# Changing a nanobody's interface with a Pseudomonas immunity protein

The target is an immunity protein from a Pseudomonas contact-dependent growth inhibition system, and the binder is a nanobody (VHH).

Target sequence: MEDLCRAIRQDICTSELLPIAVSELDKDVLIGFMNDAELLSGVCRLPLRYWKDNSLLAQKMLAILKRDEGLIAADSDAVGFSKALENNLCAVLLRLEC

Starting nanobody: QVKLEESGGGLVQAGGSLRLSCAASGSISSNALIGWFRQAPGKEREFVADIELSDDDTYYADSVKGRFTIYRDNYKNTVYLQMNSLKPEDTAVYYCNALYINTVTQYWGQGTQVTVSS

This is the structural model for those sequences.
């Protein structure tokens, strides 16, 4: 978990690691090594091109945020990360699903 | 609150070039995508290219990669689409679009016709 959170935060090997990061968030949306929602905070800052290149993964990530909205709402840091990521995912899906 | 005005469309022979312009009036947030869609008669509107205003990151549909270039003027609210090596399949109405990411809100231009003759 520590190496995954660091790599995503630093945008290292993101094309290969993003599906793994989404899989971990599917298990626990608040997952982190140092802090709650650490992985989510890194993923929400990623350039949009990684989601544009994999729209199915973008759809999966959006579904996770909607499924777990109750857990996210109870965590003050995660609320902001989730909203930023949701906006990015919706923006990408609106562009590519015409 | 933004208005988009397209220009630069026209008739061109296959292999030719055109440059489309999208001038935006009003305030544009730096957290926005500005780009182009196109619609040929009897077809669904399709994505062509966009540019992210925060960092000038560009993205292209596969059908136009290597032939089209999107860029903006840093001192003007204008985004350009340089279209090279044009094909009859590129014939469509081209629409400028702005998407504000923070509100997930879109604005559309009126469109400009591009016709590529064989």
């Amino acid at each position: 978990m520590e190496d995954l959170c660091r790599a995503i935060r630093q945008d290292i090997c993101t094309s290969e690691l993003l599906p793994i990061a989404v899989s971990e968030l599917d298990k626990d949306v608040l997952i982190g090594f140092m802090n709650d929602a650490e992985l989510l905070s890194g993923v929400c800052r990623l350039p949009l091109r990684y989601w544009k290149d994999n729209s199915l993964l973008a759809q999966k990530m959006l579904a996770i945020l909607k499924r777990d909205e109750g857990l996210i709402a109870a965590d003050s840091d995660a609320v902001g990360f989730s909203k930023a990521l949701e906006n990015n995912l919706c923006a990408v899906l609106l562009r590519l699903e015409c | 609150q933004v208005k988009l005005e397209e220009s630069g469309g026209g008739l061109v022979q296959a292999g030719g070039s055109l440059r489309l312009s999208c001038a935006a009036s009003g305030s544009i947030s730096s957290n926005a995508l500005i780009g182009w869609f196109r619609q040929a008669p009897g077809k669904e509107r399709e994505f062509v290219a966009d540019i992210e205003l925060s960092d000038d990151d560009t993205y292209y549909a596969d059908s136009v990669k290597g032939r089209f270039t999107i860029y903006r003027d840093n001192y003007k609210n204008t985004v350009y689409l340089q279209m090279n090596s044009l094909k009859p399949e590129d014939t469509a109405v081209y629409y400028c679009n702005a998407l504000y990411i923070n509100t997930v809100t879109q604005y559309w231009g009126q469109g400009t016709q591009v016709t590529v003759s064989s």

Nothing here has been assayed: all structures and effects on binding are computed predictions. Residues are numbered sequentially along each chain, not by an antibody scheme.

The site is mostly helical. On one side, the binder's CDR2 meets basic residues: Asp50 forms salt bridges with target Lys52 and Arg95, and binder Asp57 pairs with target Arg49. On the other, CDR3 lays Leu99, Ile101 and Val104 along target Asn87, Cys90, Ala91, Leu94 and Arg95. Target Arg95 links the two sides and also meets binder Leu33, Phe37 and Asn97.

Each mutant is built from and compared with the parent sequence, meaning the best design so far.

## Y59N

Against the parent sequence, Y59N is predicted to lose heavily on binding. Tyr59, in CDR2, rests against target Lys52 and hydrogen bonds to that residue's backbone and to target Asp53. The mutant has no reliable bound structure. Short, neutral asparagine probably gives up the ring's contacts and offers little in return.

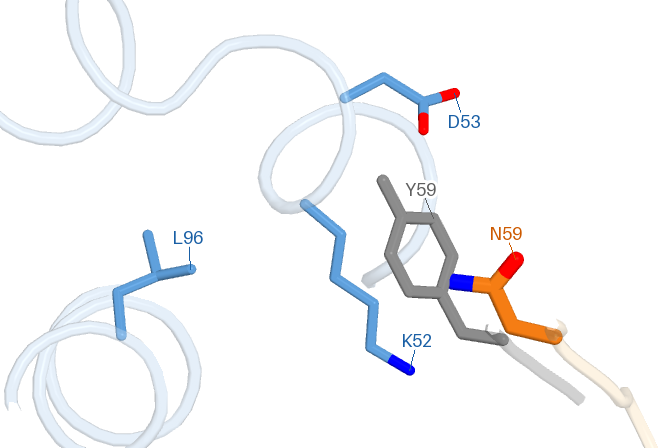
Y59N beside target Lys52, Asp53 and Leu96, with the old side chain gray, the new one orange and target residues blue. Here and below, any dashes link polar atoms that lie close in one sampled model; the text counts only contacts that most of the models share.

## E52Y and N97W

Together, E52Y and N97W greatly weaken predicted binding. In the parent, CDR2's Glu52 touches target Leu48, and CDR3's Asn97 hydrogen bonds to target Arg95. The mutant cannot be placed with confidence. Two large rings may crowd the interface, though their effects cannot be separated.

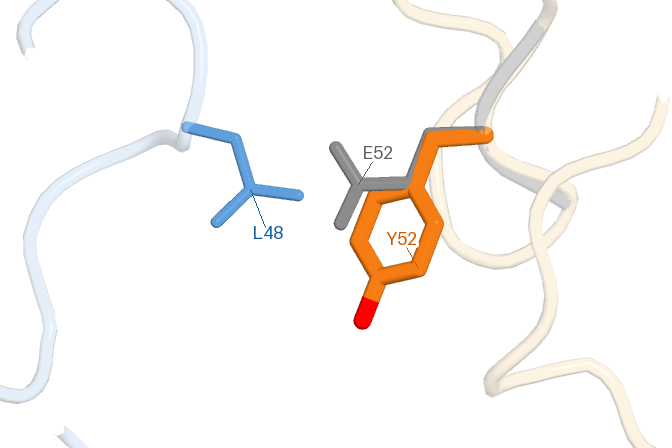
E52Y overlaid on the parent's pose, near target Leu48.

## I101L and V104K

The mutant carrying I101L and V104K has far lower predicted affinity than the parent sequence. Both original CDR3 residues touch target Asn87, with Ile101 also reaching target Ala91 and Val104 target Cys90. No dependable complex emerges. Lysine's charge may be poorly suited to this small packing surface.

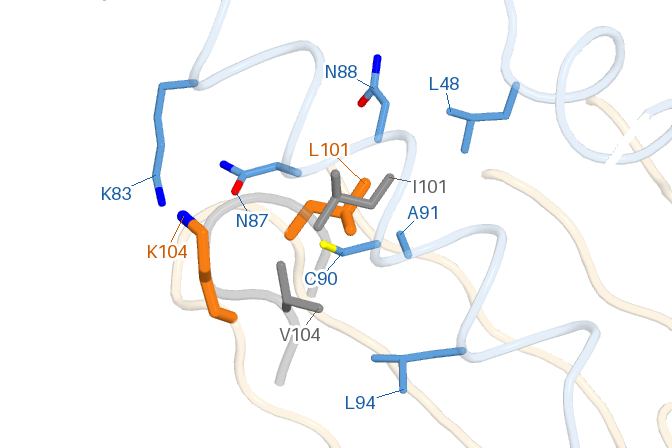
I101L and V104K on the parent's pose, with target Asn87, Cys90 and Ala91.

## L33Y and V104Y

With L33Y and V104Y included, the binder is expected to fall far short of the parent sequence. Leu33, in CDR1, lies against target Leu48 and Arg95, while binder Val104 meets the helix at target Cys90. Tyrosines may be too bulky here, but the binding geometry is too uncertain to tell.

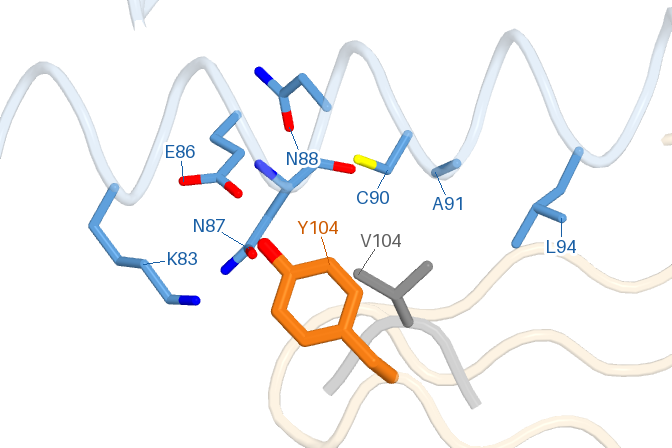
V104Y on the parent's pose, near target Asn87, Cys90 and Leu94.

## D50W and N97Q

Given D50W and N97Q, predicted binding drops sharply. Binder Asp50 and Asn97 both supply polar partners to target Arg95. The new contacts are unresolved, but tryptophan cannot replace aspartate's salt bridges, and the longer glutamine may misplace the hydrogen bond.

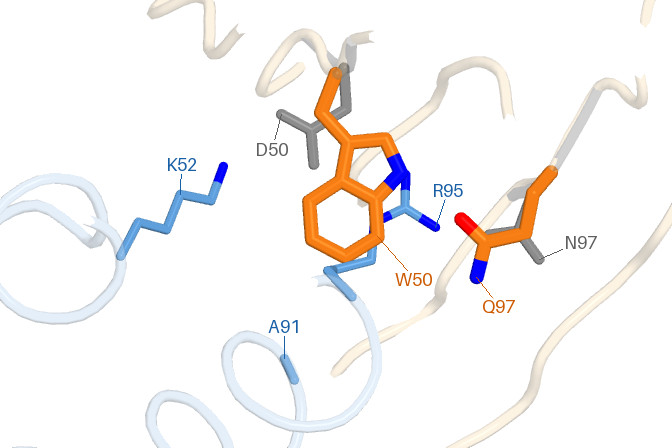
D50W and N97Q on the parent's pose, with target Lys52, Ala91 and Arg95.

## L99V and I101L

Against the parent sequence, the pair L99V and I101L likely loses on binding. In CDR3, Leu99 covers target Ala91, Leu94 and Arg95, whereas the smaller valine reaches only Ala91. Binder Leu101 now touches target Leu48 and makes a backbone hydrogen bond to target Asn87.

Binder Leu33 gains contact with target Lys52, but binder Asn97 loses its hydrogen bond to target Arg95. A looser hold on that helix plausibly explains the loss.

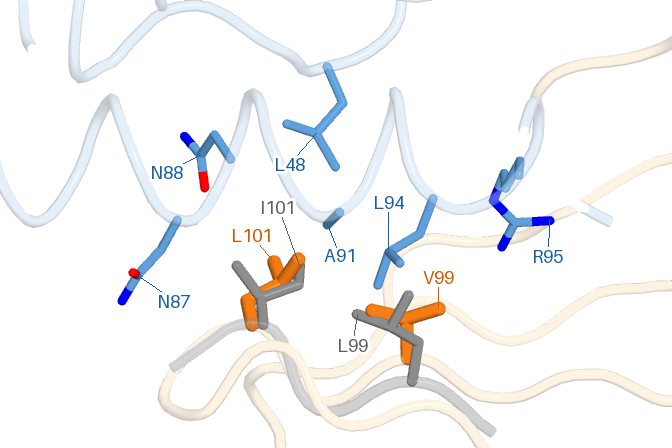
L99V and I101L among target Leu48, Asn87, Ala91, Leu94 and Arg95.

## L33Y

L33Y alone severely weakens modelled binding and leaves no trustworthy complex. This change is therefore damaging even without V104Y. Leucine's place against target Leu48 and Arg95 may not accommodate a longer, rigid ring.

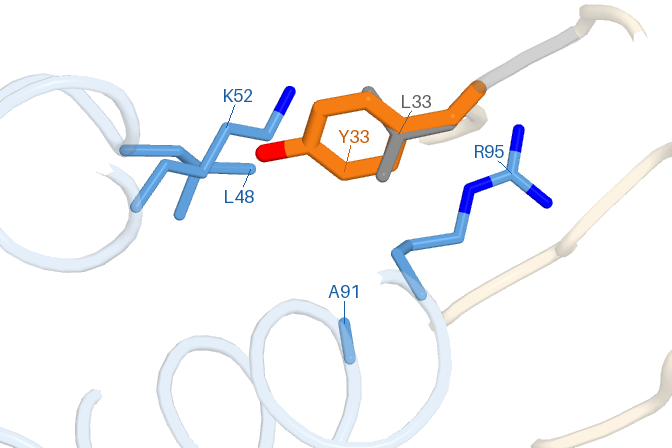
L33Y on the parent's pose, near target Leu48, Lys52 and Arg95.

## D50L and L99H

For the mutant with D50L and L99H, computed affinity is much lower than the parent's. Leucine removes the charge that pairs with target Lys52 and Arg95, while histidine brings polarity to a position facing target Ala91 and Leu94. Either mismatch could explain why no convincing bound arrangement appears.

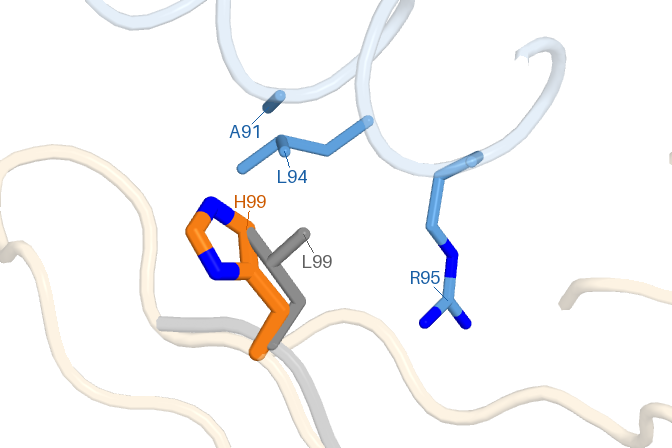
L99H on the parent's pose, facing target Ala91, Leu94 and Arg95.

## I101Y and V104D

As long as it carries I101Y and V104D, the binder is predicted to trail the parent sequence badly. Two aliphatic contacts with the target helix around Asn87 give way to a ring and an acid, whose placement is uncertain. Stripping water from aspartate beside target Cys90 could be costly.

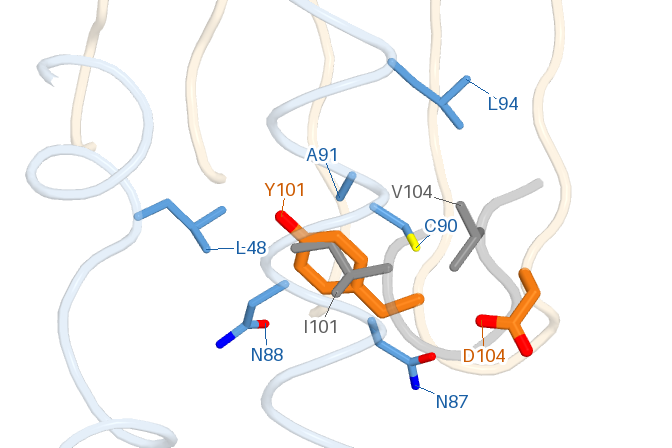
I101Y and V104D on the parent's pose, along target Asn87, Cys90 and Ala91.

## L33V

With L33V, modelled binding falls steeply, and the complex is poorly defined. Valine stays hydrophobic but may be too short to span target Leu48 and Arg95. Since tyrosine also fares badly, this position appears to need leucine's particular size and shape.

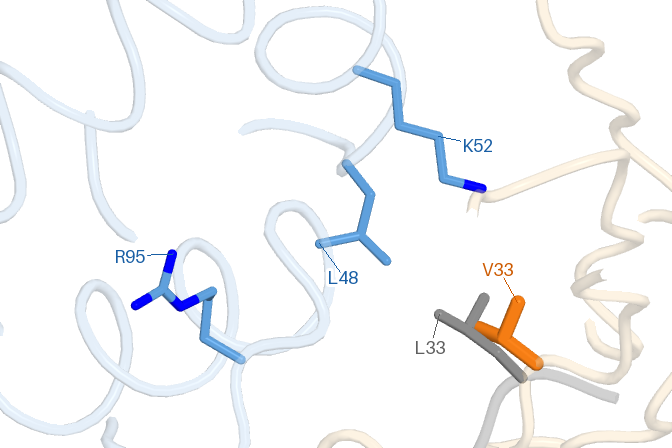
L33V beside target Leu48, Lys52 and Arg95.

## I101N and N102S

Compared with the parent sequence, I101N plus N102S likely loses on binding by a wide margin. Binder Ile101 covers target Asn87 and Ala91, and its CDR3 neighbour Asn102 bonds to that asparagine through the binder's backbone. Serine could in principle keep this bond, so lost hydrophobic packing is a plausible cause, though no reliable structure confirms it.

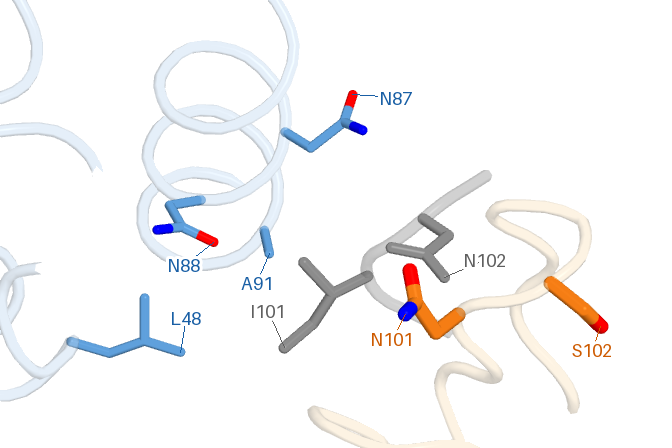
I101N and N102S on the parent's pose, near target Asn87, Asn88 and Ala91.

## Y59D

Y59D improves predicted binding. The binder trades tyrosine's packing and hydrogen bonds for salt bridges with target Arg49 and Lys52. The backbones of binder Leu33 and Thr58 gain hydrogen bonds to target Arg95 and Arg49 respectively, and binder Gln106 reaches target Leu94. Binder Asp50 loses its bridge to target Lys52.

Asparagine is nearly the same size and fares badly here, which suggests that charge makes the difference. Y59D joins the parent sequence.

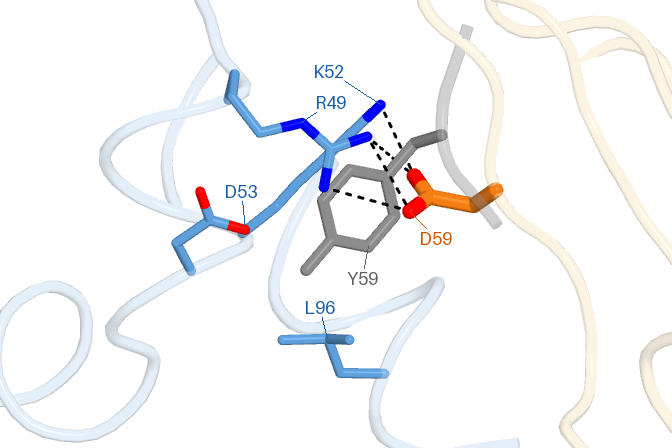
Y59D with target Arg49, Lys52 and Asp53.

## D55M and V104I

The mutant combining D55M and V104I has higher predicted affinity than the parent sequence. In CDR2, Asp55 only grazes target Pro47, while the flexible, nonpolar methionine lies across target Arg45, Leu46 and Pro47. Binder Ile104 keeps valine's contacts and adds target Ala91.

Nearby, binder Asp50 regains its bridge to target Lys52 and binder Glu52 bonds to the backbone of target Leu48, although binder Thr58 and Asp59 lose their polar links to target Arg49. Broader hydrophobic contact at either changed position may account for the gain. Both changes are carried forward.

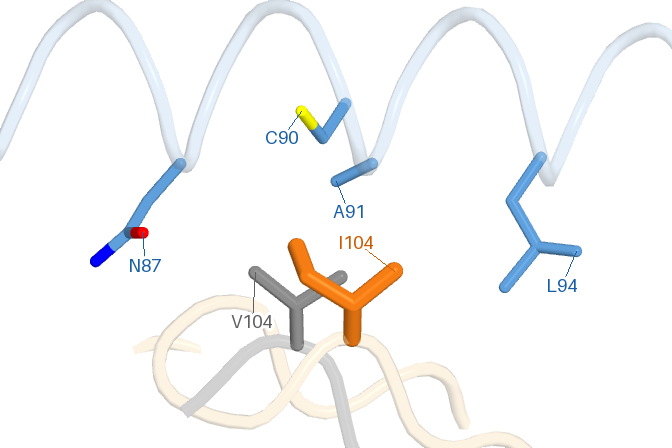
V104I against target Asn87, Cys90, Ala91 and Leu94.

## M55D and D59Y

With the reversions M55D and D59Y, the binder is expected to underperform the parent sequence greatly. Binder Asp55 makes no lasting contact where methionine covered target Pro47. Binder Tyr59 touches target Arg49 and Lys52 and hydrogen bonds to target Asp53. That removes a close pair of negative charges, but apparently does not repay the lost salt bridge and methionine packing.

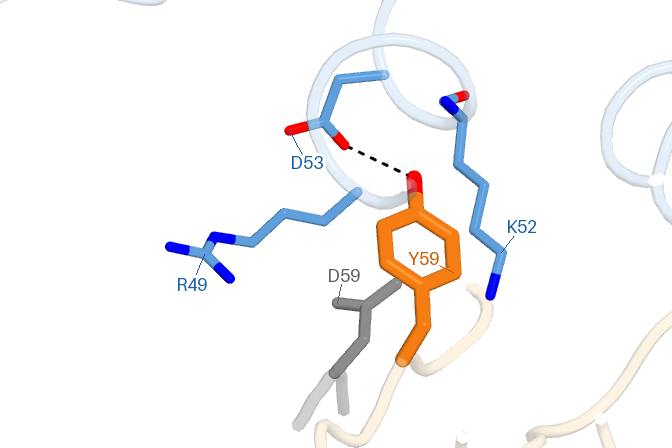
D59Y beside target Arg49, Lys52 and Asp53.

## D59Y and I104K

Given D59Y and I104K, predicted binding drops far below the parent's. Tyrosine again forfeits the bridge to target Lys52. Binder Lys104 hydrogen bonds to target Asn87 and lies along target Cys90 and Leu94, but leaves Ala91, while binder Gln106 loses target Leu94. Either change could be responsible, as lysine is not tested alone.

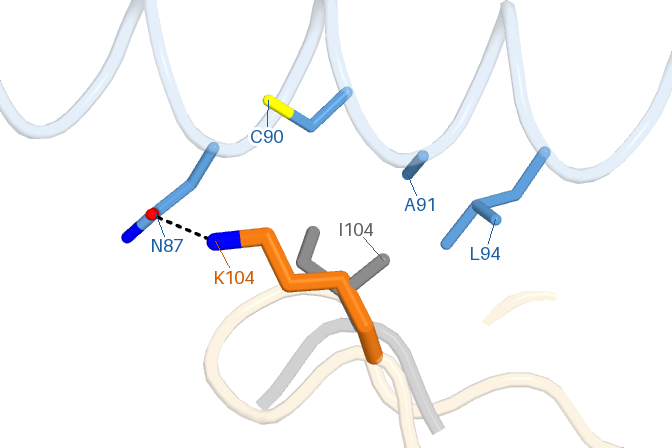
I104K with target Asn87, Cys90, Ala91 and Leu94.

## N97Q and N102Q

Against the parent sequence, N97Q with N102Q is predicted to lose substantially on binding. Binder Asn97 hydrogen bonds to target Arg95, whereas binder Asn102 now only brushes target Asn87. The mutant finds no clear placement. An extra methylene may spoil the hydrogen bond's geometry or disturb CDR3.

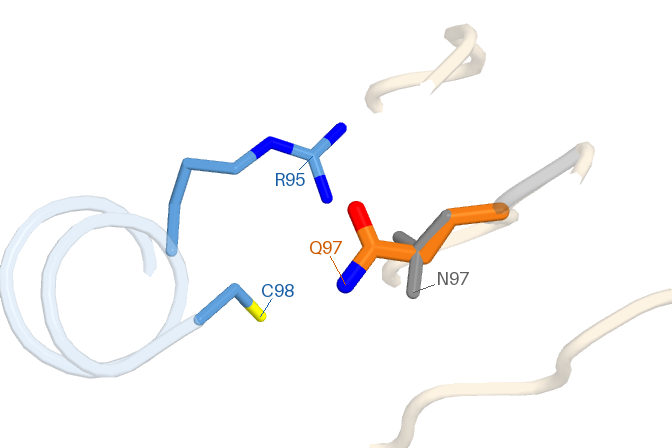
N97Q on the parent's pose, near target Arg95 and Cys98.

## L33V and L99F

L33V and L99F together strongly weaken computed binding, leaving the new contacts unknown. Both of the binder's leucines press against target Arg95 in the parent. Because L33V is already damaging alone in the starting design, this says little about whether phenylalanine fits.

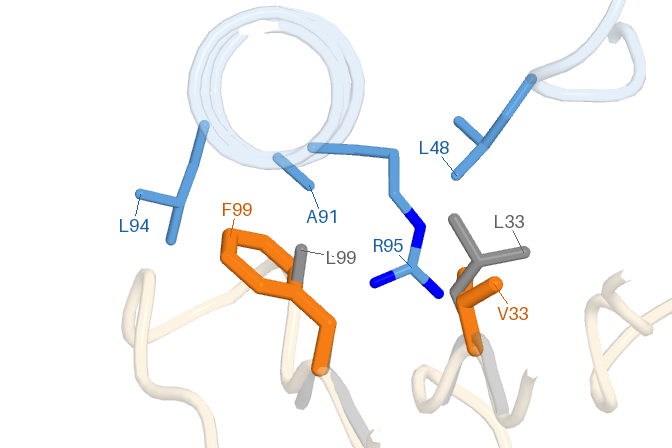
L33V and L99F on the parent's pose, with target Leu48, Ala91, Leu94 and Arg95.

## I34V and L99I

For the mutant with I34V and L99I, predicted affinity is higher than the parent's. Position 34, in CDR1, has no consistent target contact before or after. Binder Ile99 covers target Ala91, Leu94 and Arg95 just as leucine does, and binder Asp50 gains packing against that arginine. These contacts do little to explain the improvement. Both changes are kept.

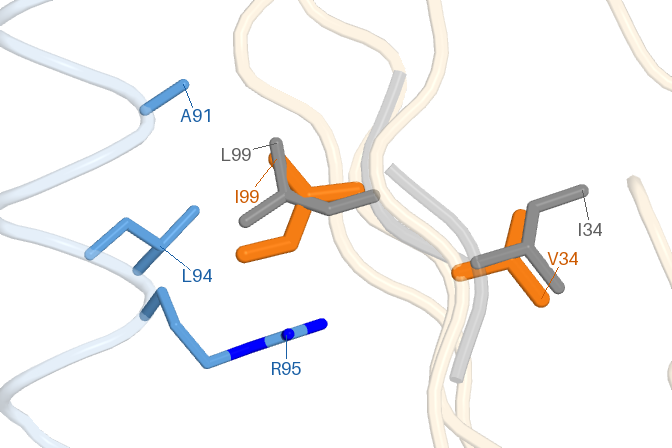
I34V and L99I, with target Ala91, Leu94 and Arg95.

## The resulting design

The best design carries I34V, D55M, Y59D, L99I and V104I. It is predicted to bind far better than the starting nanobody, with a confidently modelled interface.

Final sequence: QVKLEESGGGLVQAGGSLRLSCAASGSISSNALVGWFRQAPGKEREFVADIELSMDDTDYADSVKGRFTIYRDNYKNTVYLQMNSLKPEDTAVYYCNAIYINTITQYWGQGTQVTVSS

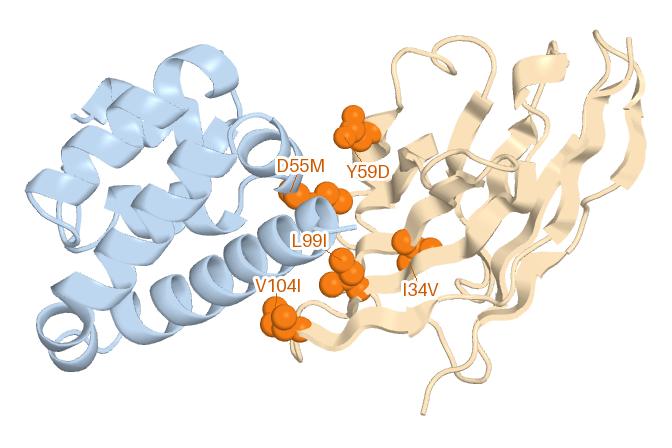
The whole final complex, with the target pale blue, the binder pale orange and side chains that differ from the start as orange spheres.

## What this target wants from a binder

The predictions favor enclosing target Arg95 with an acid at binder position 50, a short amide at 97, and packing from binder Leu33, Phe37 and Ile99. They also favor aspartates at binder positions 57 and 59, facing target Arg49 and Lys52, even with target Asp53 nearby.

Along the target helix from Asn87 to Arg95, the preferred side chains are aliphatic, with isoleucine at binder positions 99, 101 and 104. Methionine at 55 extends the interface over target Leu46 and Pro47. The support for binder Met55, Ile99 and Ile104 comes from paired changes only.

The clearest things to avoid are tyrosine or valine at binder position 33 and asparagine at 59. Paired changes also argue, less directly, against removing the charge at 50, enlarging 97, or placing charged, polar or aromatic side chains at 99, 101 and 104.